How does a small antibody domain hold on to an acid protease, an enzyme of the kind that cuts proteins with the help of aspartates? Our target is the acid protease from a Flavobacteriaceae bacterium, possibly one domain of it, and our binder is a nanobody. Everything we say about structure or binding here is computed from models, not measured at a bench.

The target's sequence: MKFVKKNLSKTNNTFLKDLLNKQQFVKVKLYKIKTQHLICFGSINNVKATFLIDTGASNSCISLENIDVYDLKTEGEKFEASGASDKKMEAILSKECKFKLGRFSMKKQKFVLLDLNHINSLLESQNVKKINGIIGAEFLKATKAIIDYNNLDLFLKI
The nanobody we start from: QVQLQESGGGVVGPGGSLRLACAFSGRTFSIHRMAWFRQTPGEERDFVAAISLSGGSTSYGDFVEGRFTITRDNAKNTVNLQMNFLKPEDTADYYCAASIPAGRYIFKRYWGQGTQVTVSS

Structure prediction before any mutation:
């Protein structure tokens, strides 16, 4: 009884990973921080970055104050975006940039550049390190993302 | 056009200290921020620290954990990185960079050639 249950559980986890690998999914490791948010590590234009995974965010974002750190170029005019408060936030769209999450990479990602201080202030109040960006629904949908909360894995299709 | 020259790299033991310097010249009045990055072979660059032109605003990469201090010496046109409590994982090539405004929220970046820091027993 005990051997069968353990073997079955181990086989099921391996089977999902193997199946997704055959379907051209790449696995990205997730980390759960003290606030129960999920983060992952990657890069923007070959500079390391930390991302919060937020399925409730419509668009992927990078902190506006770090445009020069990540060598981001901008396009279009500024626009107003809704933040966590009723107050409007200034935002601008990045040009396409090189983007990686773990082993997943792409050359043509755009980000909404806006102030992330509201999120980073919350994280700092909990002694959690800052994030540099947010991965939102547009990216997750485009990559057919699968979040495995049990194993803390993010699967992204090329 | 801005020219950047790093110096001060070397070999130290764990827990040791080094002071890096970046001398900058050319159109220096246009500089928005000076920054330090580091890179090990086969890895992407990691942001270390930045200081604004006014010398009042600083920011640090998360791995710094209070061990490094960036300062600006206006008289010598240098930016310095004091590195204390060095660990083996701080071993890298350290690069100075300058950001110059090219429009609102648009910057051009200039790089130095780097200076090697090695932390080993």
């Amino acid at each position: 009884m005990k051997f069968v249950k353990k073997n079955l559980s181990k086989t099921n986890n391996t089977f999902l990973k193997d199946l997704l690998n055959k379907q051209q999914f790449v696995k990205v490791k997730l980390y759960k921080i003290k606030t129960q948010h999920l983060i992952c590590f990657g890069s923007i234009n070959n500079v390391k970055a930390t991302f919060l995974i937020d399925t409730g965010a419509s668009n992927s974002c990078i902190s506006l104050e770090n445009i020069d750190v990540y060598d981001l170029k901008t396009e279009g005019e500024k626009f107003e975006a809704s933040g966590a408060s009723d107050k409007k936030m200034e935002a601008i769209l990045s040009k396409e940039c090189k983007f990686k999450l773990g082993r997943f990479s792409m050359k043509k990602q755009k980000f909404v550049l806006l102030d992330l201080n509201h999120i980073n202030s919350l994280l700092e109040s909990q002694n959690v390190k800052k994030i540099n960006g947010i991965i939102g629904a547009e990216f997750l949908k485009a990559t057919k993302a699968i979040i495995d909360y049990n194993n803390l894995d993010l699967f992204l299709k090329i | 056009q801005v020219q950047l020259q790093e110096s001060g790299g070397g070999v130290v033991g764990p827990g040791g200290s080094l002071r890096l310097a970046c001398a900058f010249s050319g159109r220096t009045f246009s500089i928005h921020r000076m920054a330090w990055f580091r890179q090990t072979p086969g890895e992407e660059r990691d942001f270390v620290a930045a200081i604004s032109l006014s010398g009042g605003s600083t920011s640090y990469g998360d791995f710094v954990e209070g061990r490094f201090t960036i300062t600006r010496d206006n008289a010598k046109n240098t930016v310095n990185l004091q590195m204390n409590f060095l660990k083996p994982e701080d071993t890298a090539d350290y690069y100075c960079a300058a950001s110059i405004p090219a429009g609102r929220y648009i910057f051009k970046r200039y790089w130095g050639q780097g200076t090697q820091v090695t932390v080993s027993s």

Residues are counted straight along each chain, so these are not standard antibody numbers. How does the starting design sit? Two parts of the nanobody do most of the work. The framework lies along a target strand: the binder's R45 pairs backbone to backbone with the target's N46 and K48, F37 and F47 rest against V69, and three acids, E43, E44 and E65, form salt bridges with the target's K48, K100 and K129. The long CDR3 loop covers the stretch around I67 and D68. There S99 hydrogen-bonds to D68, F107 covers I67 and D68, Y105 lies against L64 and I67 while hydrogen-bonding to E90, and R109 hydrogen-bonds to the backbone of D68. From CDR1, R33 adds a salt bridge to D68.

Each trial alters the incumbent, the best design so far, and a variant replaces it only if it is predicted to bind better.

What's the predicted binding outcome of I106->T, in CDR3? An improvement, and the variant becomes the incumbent. In the starting design I106 only grazes the target's T74. T106 hydrogen-bonds to T74 instead, while nearby R104 loses its contact with K78. Threonine carries a hydroxyl and isoleucine does not, so a polar partner for a polar residue is the likely reason.

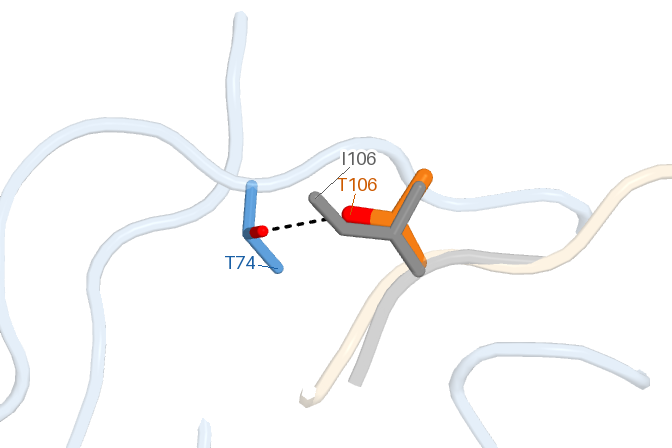
I106->T beside the target's T74, with the old side chain in gray, the new one in orange and the target in blue. The close-ups each come from a single predicted structure, whose polar contacts are dashed; only those that persist from model to model count as bonds in the text.

Does S99->R/Y105->F, two changes in CDR3, make this a weaker binder by prediction? Yes, far weaker, and the incumbent stays. R99 trades the serine's hydrogen bond to D68 for a salt bridge with the same residue. F105, though, has no steady contact with the target, where Y105 touched I67, T74 and I92 and hydrogen-bonded to E90. Phenylalanine lacks tyrosine's hydroxyl, so it cannot make that bond to E90, which may be part of the loss. The two changes came together, so we can't divide the blame.

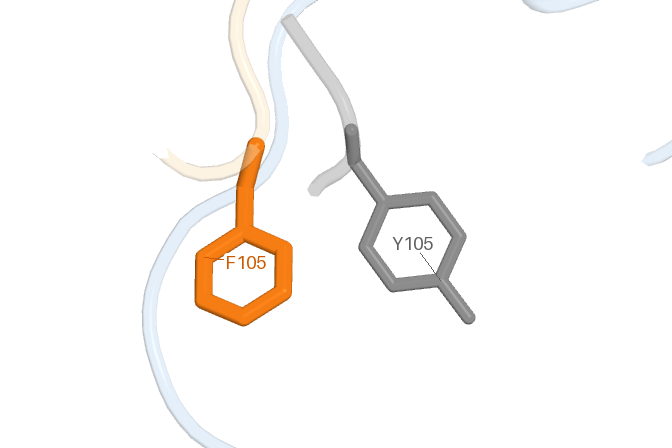
Y105->F, with the old binder laid onto the new pose and no target residue close enough to be drawn.

Would the S99->L/F107->Y variant outcompete the incumbent for the target? Plausibly not: it is predicted to lose by a wide margin, and the incumbent stays. L99 still touches D68 but can't hydrogen-bond to it through its greasy side chain. Y107 keeps its backbone hydrogen bond to K73 and its contact with D68, yet gives up I67. Meanwhile R109 moves its attention from D68 to V69 and D71, even gaining a salt bridge with D71. That gain evidently doesn't make up for the rest. A lost polar partner for D68 is a reasonable suspect, though F107 changed too.

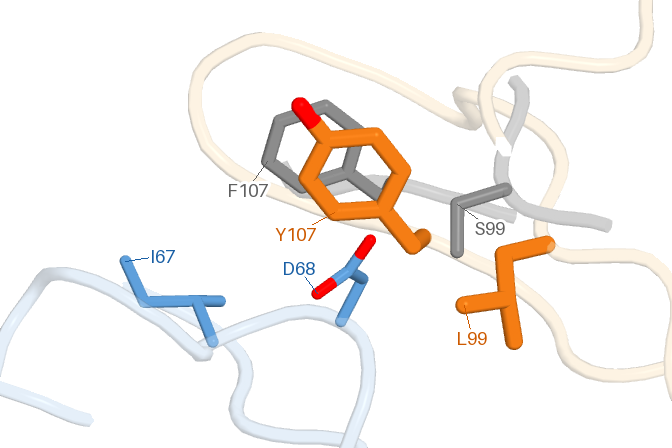
S99->L/F107->Y at the target's I67 and D68.

Should S99->N/F107->L be avoided? Yes, predicted binding drops sharply, and the incumbent stays. The incumbent has S99 bonded to D68 and F107 spread over I67 and D68. For the variant, the model doesn't settle on a trustworthy arrangement, so there are no new contacts worth interpreting. We have an outcome without a structural explanation.

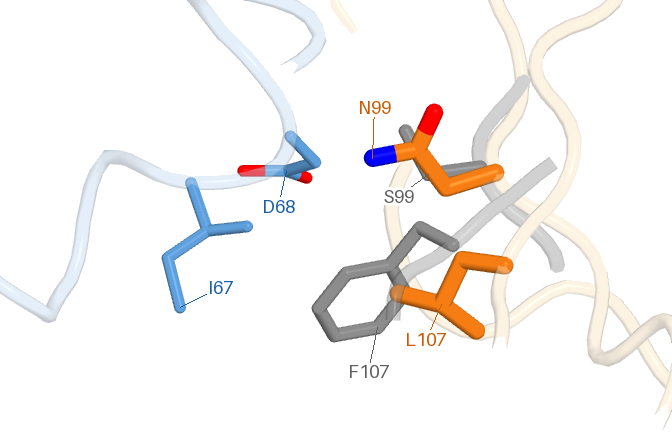
S99->N/F107->L laid onto the earlier design's pose, near the target's I67 and D68.

What is the net effect on predicted binding when the incumbent is altered at the end of CDR3 to give R109->N? A large net loss, so the incumbent stays. Curiously, N109 still hydrogen-bonds to the backbone of D68, just as R109 does. Elsewhere R33 loses its hydrogen bond to the backbone of E65, while Y105 picks up one to K78. What has the arginine got that asparagine hasn't? A positive charge, for one thing, and the target's D68 and D71 are both acidic. That is an inference; the contacts alone don't account for so large a drop.

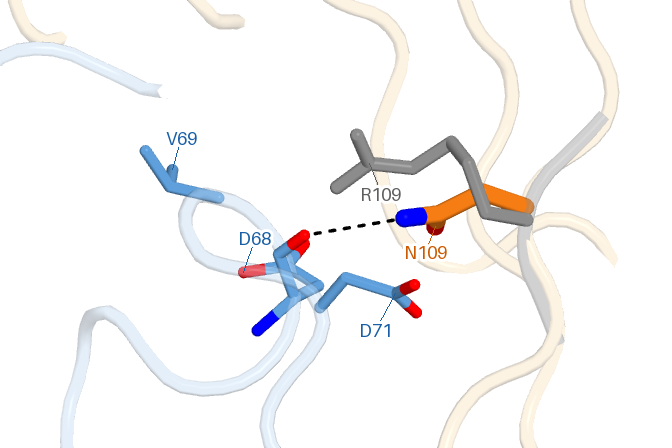
R109->N near the target's D68, V69 and D71.

What's the predicted binding outcome of F107->D? A large reduction, and the incumbent stays. Here one change stands alone, so the result belongs to position 107. F107 covers I67 and D68 and its backbone bonds to K73. D107 merely brushes K73, and the whole binder shifts on the target. A small, charged side chain is a poor cover for greasy I67, which probably explains why the loop loses its seat.

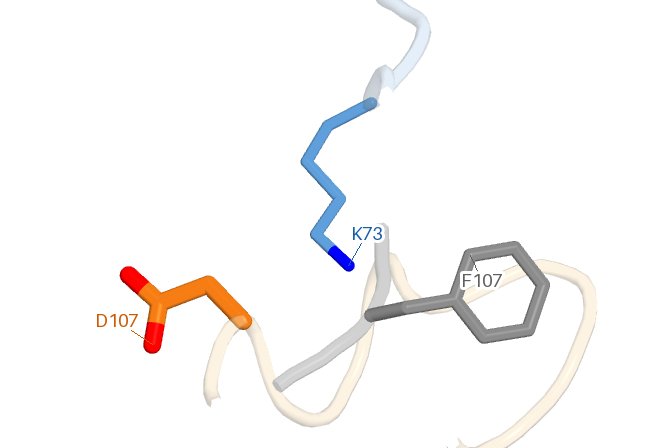
F107->D near the target's K73, with the old binder laid onto the new pose.

Does S52->R/R104->K, one change in CDR2 and one in CDR3, make this a weaker binder of the target? No, a stronger one by prediction, and it becomes the incumbent. Neither S52 nor R52 has a steady contact. R104 has none either in the incumbent, but K104 hydrogen-bonds to T74 through its backbone. Since the backbone makes that bond, we can't credit the lysine side chain directly, and the contacts don't tell us which change matters more.

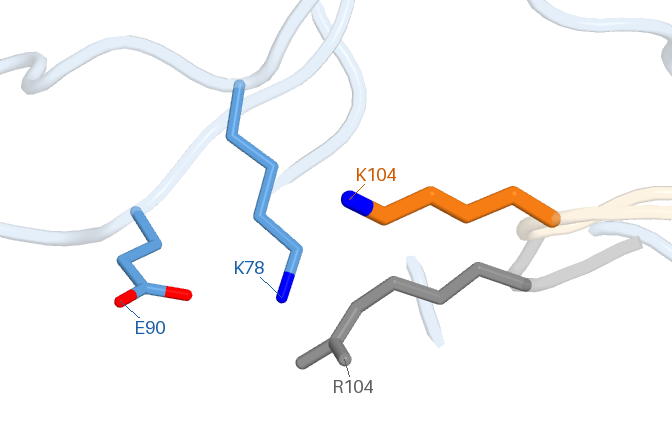
R104->K near the target's K78 and E90.

Would the Y105->H/F107->E variant outcompete the incumbent? It would plausibly lose, and by a lot according to the prediction, so the incumbent stays. Y105 touches L64, I67, T74, K78 and I92; H105 only skims K73. F107's cover over I67 and D68 disappears, and E107 ends up near D71. Two negative charges side by side repel, a likely part of the trouble. R33 and E43 gain contacts with D68 and K48, without rescuing the prediction.

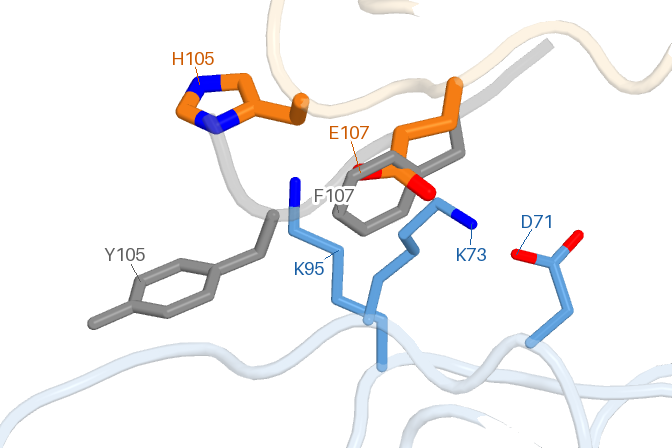
Y105->H/F107->E near the target's D71, K73 and K95, with the old binder laid onto the new pose.

Should S99->N, on its own this time, be avoided? Yes, predicted binding falls steeply, and the incumbent stays. N99 still touches D68 and still hydrogen-bonds, but now to the backbone of D68. R33 also drops its bond to the backbone of E65. Asparagine is polar like serine, so polarity alone is not enough. It is also bigger, and perhaps this spot has little room to spare.

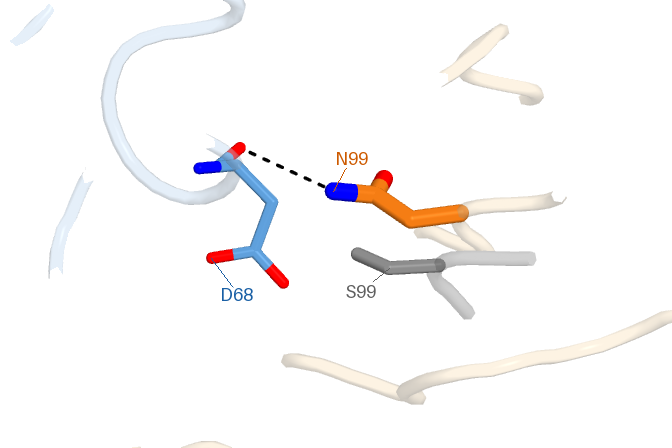
S99->N at the target's D68.

What is the net effect on predicted binding when the incumbent is altered to F107->W/R109->W? A net loss, plain though not among the steepest, and the incumbent stays. W107 keeps I67 and D68 but loses the backbone bond to K73. W109 keeps the bond to the backbone of D68 and adds contact with D68 and V69. So what goes missing? Y105 comes away from L64 and I67. Two bulky side chains may be crowding the loop, though we can't say which one matters.

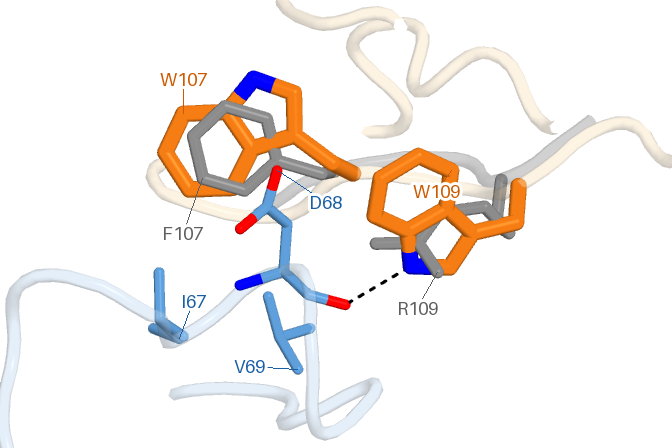
F107->W/R109->W near the target's I67, D68 and V69.

What's the predicted binding outcome of S99->T/K104->R? A large reduction, and the incumbent stays. T99 keeps both the hydrogen bond and the contact with D68. R104 loses the backbone bond to T74 and sits near K78, which carries the same charge. Y105's backbone takes over the bond to T74, but its ring leaves I67. The contacts don't settle which change does the harm.

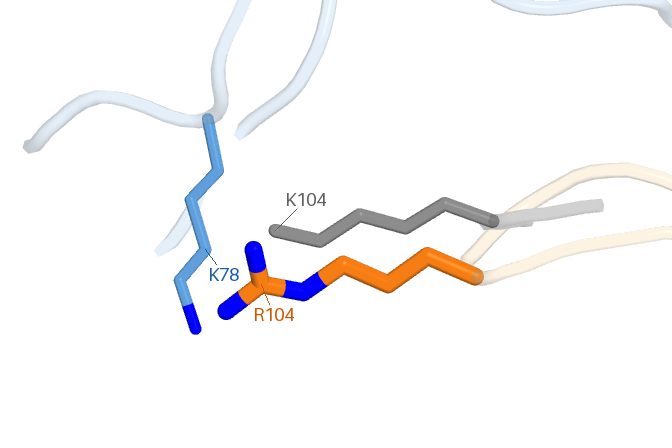
K104->R near the target's K78.

Does P101->K/A102->K, still in CDR3, make this a weaker binder? No, a stronger one by prediction, and it becomes the incumbent. Neither P101 nor A102 has a steady contact, and neither do the lysines that replace them. What does appear is a salt bridge between the neighboring K104 and the target's E90. Opposite charges attract, so this may contribute, but how the new lysines bring it about is not visible in the contacts.

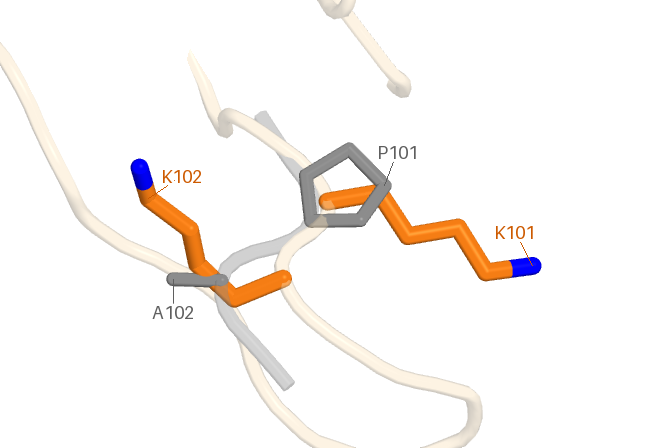
P101->K/A102->K, with no target residue close enough to be drawn.

Would the Y105->E/F107->H variant outcompete the incumbent? Plausibly it would lose; it is predicted to bind worse, and the incumbent stays. H107 does find a hydrogen bond to D68 and a backbone bond to K73. But Y105 had been lying across L64, I67, K78, E90 and I92, with hydrogen bonds to E90 and, through its backbone, T74. E105 only grazes K73, T74 and K95. A charged chain with no ring is a poor match for that greasy surface, which likely costs more than H107 gains.

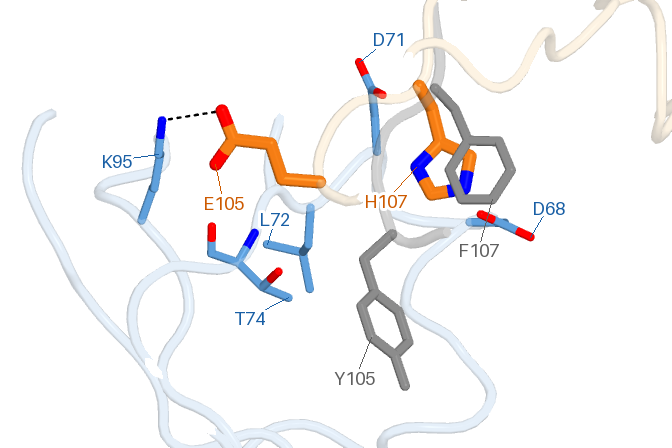
Y105->E/F107->H near the target's D68, D71, L72, T74 and K95, with the old binder laid onto the new pose.

Should H32->N/T106->I be avoided? Not necessarily; it is predicted to be neutral, and the incumbent stays. In CDR1, both H32 and N32 barely reach D68. In CDR3, both T106 and I106 barely reach T74. With so little contact before or after, little change is what we might expect, though two small opposing effects could also cancel.

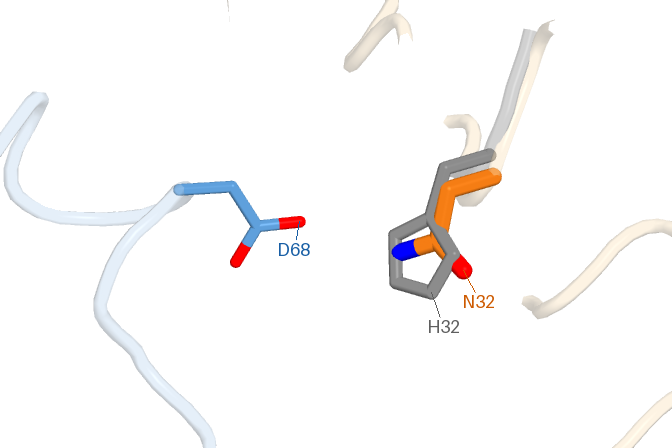
H32->N near the target's D68.

What is the net effect on predicted binding when the incumbent becomes Y105->H/R109->Y? A large net loss, and the incumbent stays. H105 holds on to I67 and T74 but lets go of L64, K78, E90 and I92. Y109 touches D68 and V69 without the arginine's hydrogen bond, and K104 loses its salt bridge with E90. Histidine's ring is smaller than tyrosine's, which may be why it covers less, though R109 changed as well.

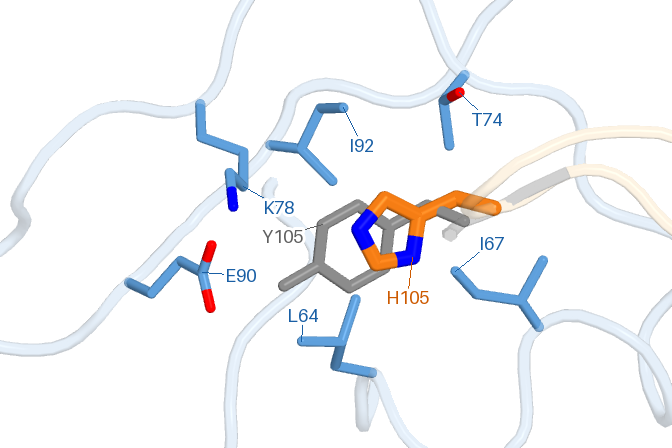
Y105->H near the target's L64, I67, T74, K78, E90 and I92.

What's the predicted binding outcome of R33->V/T106->Q? A large reduction, and the incumbent stays. R33 forms a salt bridge with D68 and hydrogen-bonds to the backbone of E65. V33 merely touches D68. Q106 grazes T74 much as T106 did. S99 also loses its bond to D68, and E65 its salt bridge with K129. Valine has no charge to offer an aspartate, so position 33 is the likelier culprit, though not a proven one.

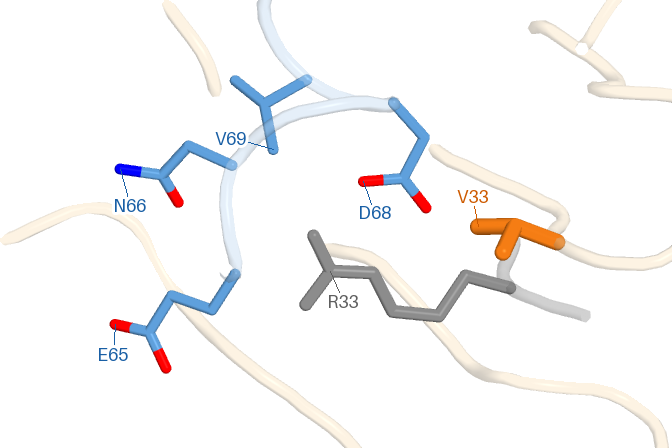
R33->V near the target's E65, N66, D68 and V69.

So where do we finish? The best design is the incumbent that came from P101->K/A102->K. It carries I106->T, S52->R, R104->K, P101->K and A102->K, and is predicted to bind far better than the starting design.

The final design: QVQLQESGGGVVGPGGSLRLACAFSGRTFSIHRMAWFRQTPGEERDFVAAIRLSGGSTSYGDFVEGRFTITRDNAKNTVNLQMNFLKPEDTADYYCAASIKKGKYTFKRYWGQGTQVTVSS

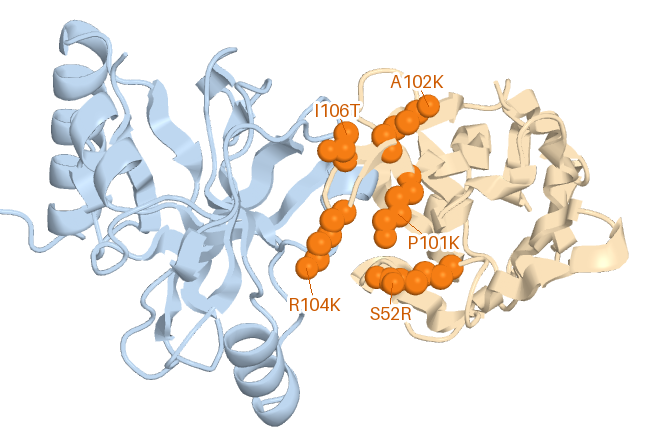
The whole final complex, with the target in pale blue, the binder in pale orange and the side chains that differ from the start as orange spheres.

What, then, does this target want from a binder? The predictions favor a compact polar residue at 99, facing D68: serine beats every replacement tried, and asparagine fails even alone. At 107 they favor phenylalanine over I67 and D68; aspartate fails alone, and every other substitute loses in company. At 105 they favor tyrosine, whose ring covers L64, I67 and I92 while it hydrogen-bonds to E90; its replacements were never tested alone, so that lesson is a little softer. Arginine looks best at 109, beside D68, where asparagine fails alone, and probably at 33, where it can pair with D68.

Position 104 seems to suit lysine, which can reach E90, though it was always changed along with something else. Position 106 is more forgiving: threonine helps at first, yet isoleucine returns later, alongside H32->N, at no predicted cost. Positions 52, 101 and 102 accept positive charge without touching the target, for reasons the contacts leave open. What should we avoid? Acids at 105 and 107, extra bulk at 99, and giving up the arginines that face D68. And throughout, the framework's acids stay paired with the target's lysines, a part of the interface these trials never alter directly.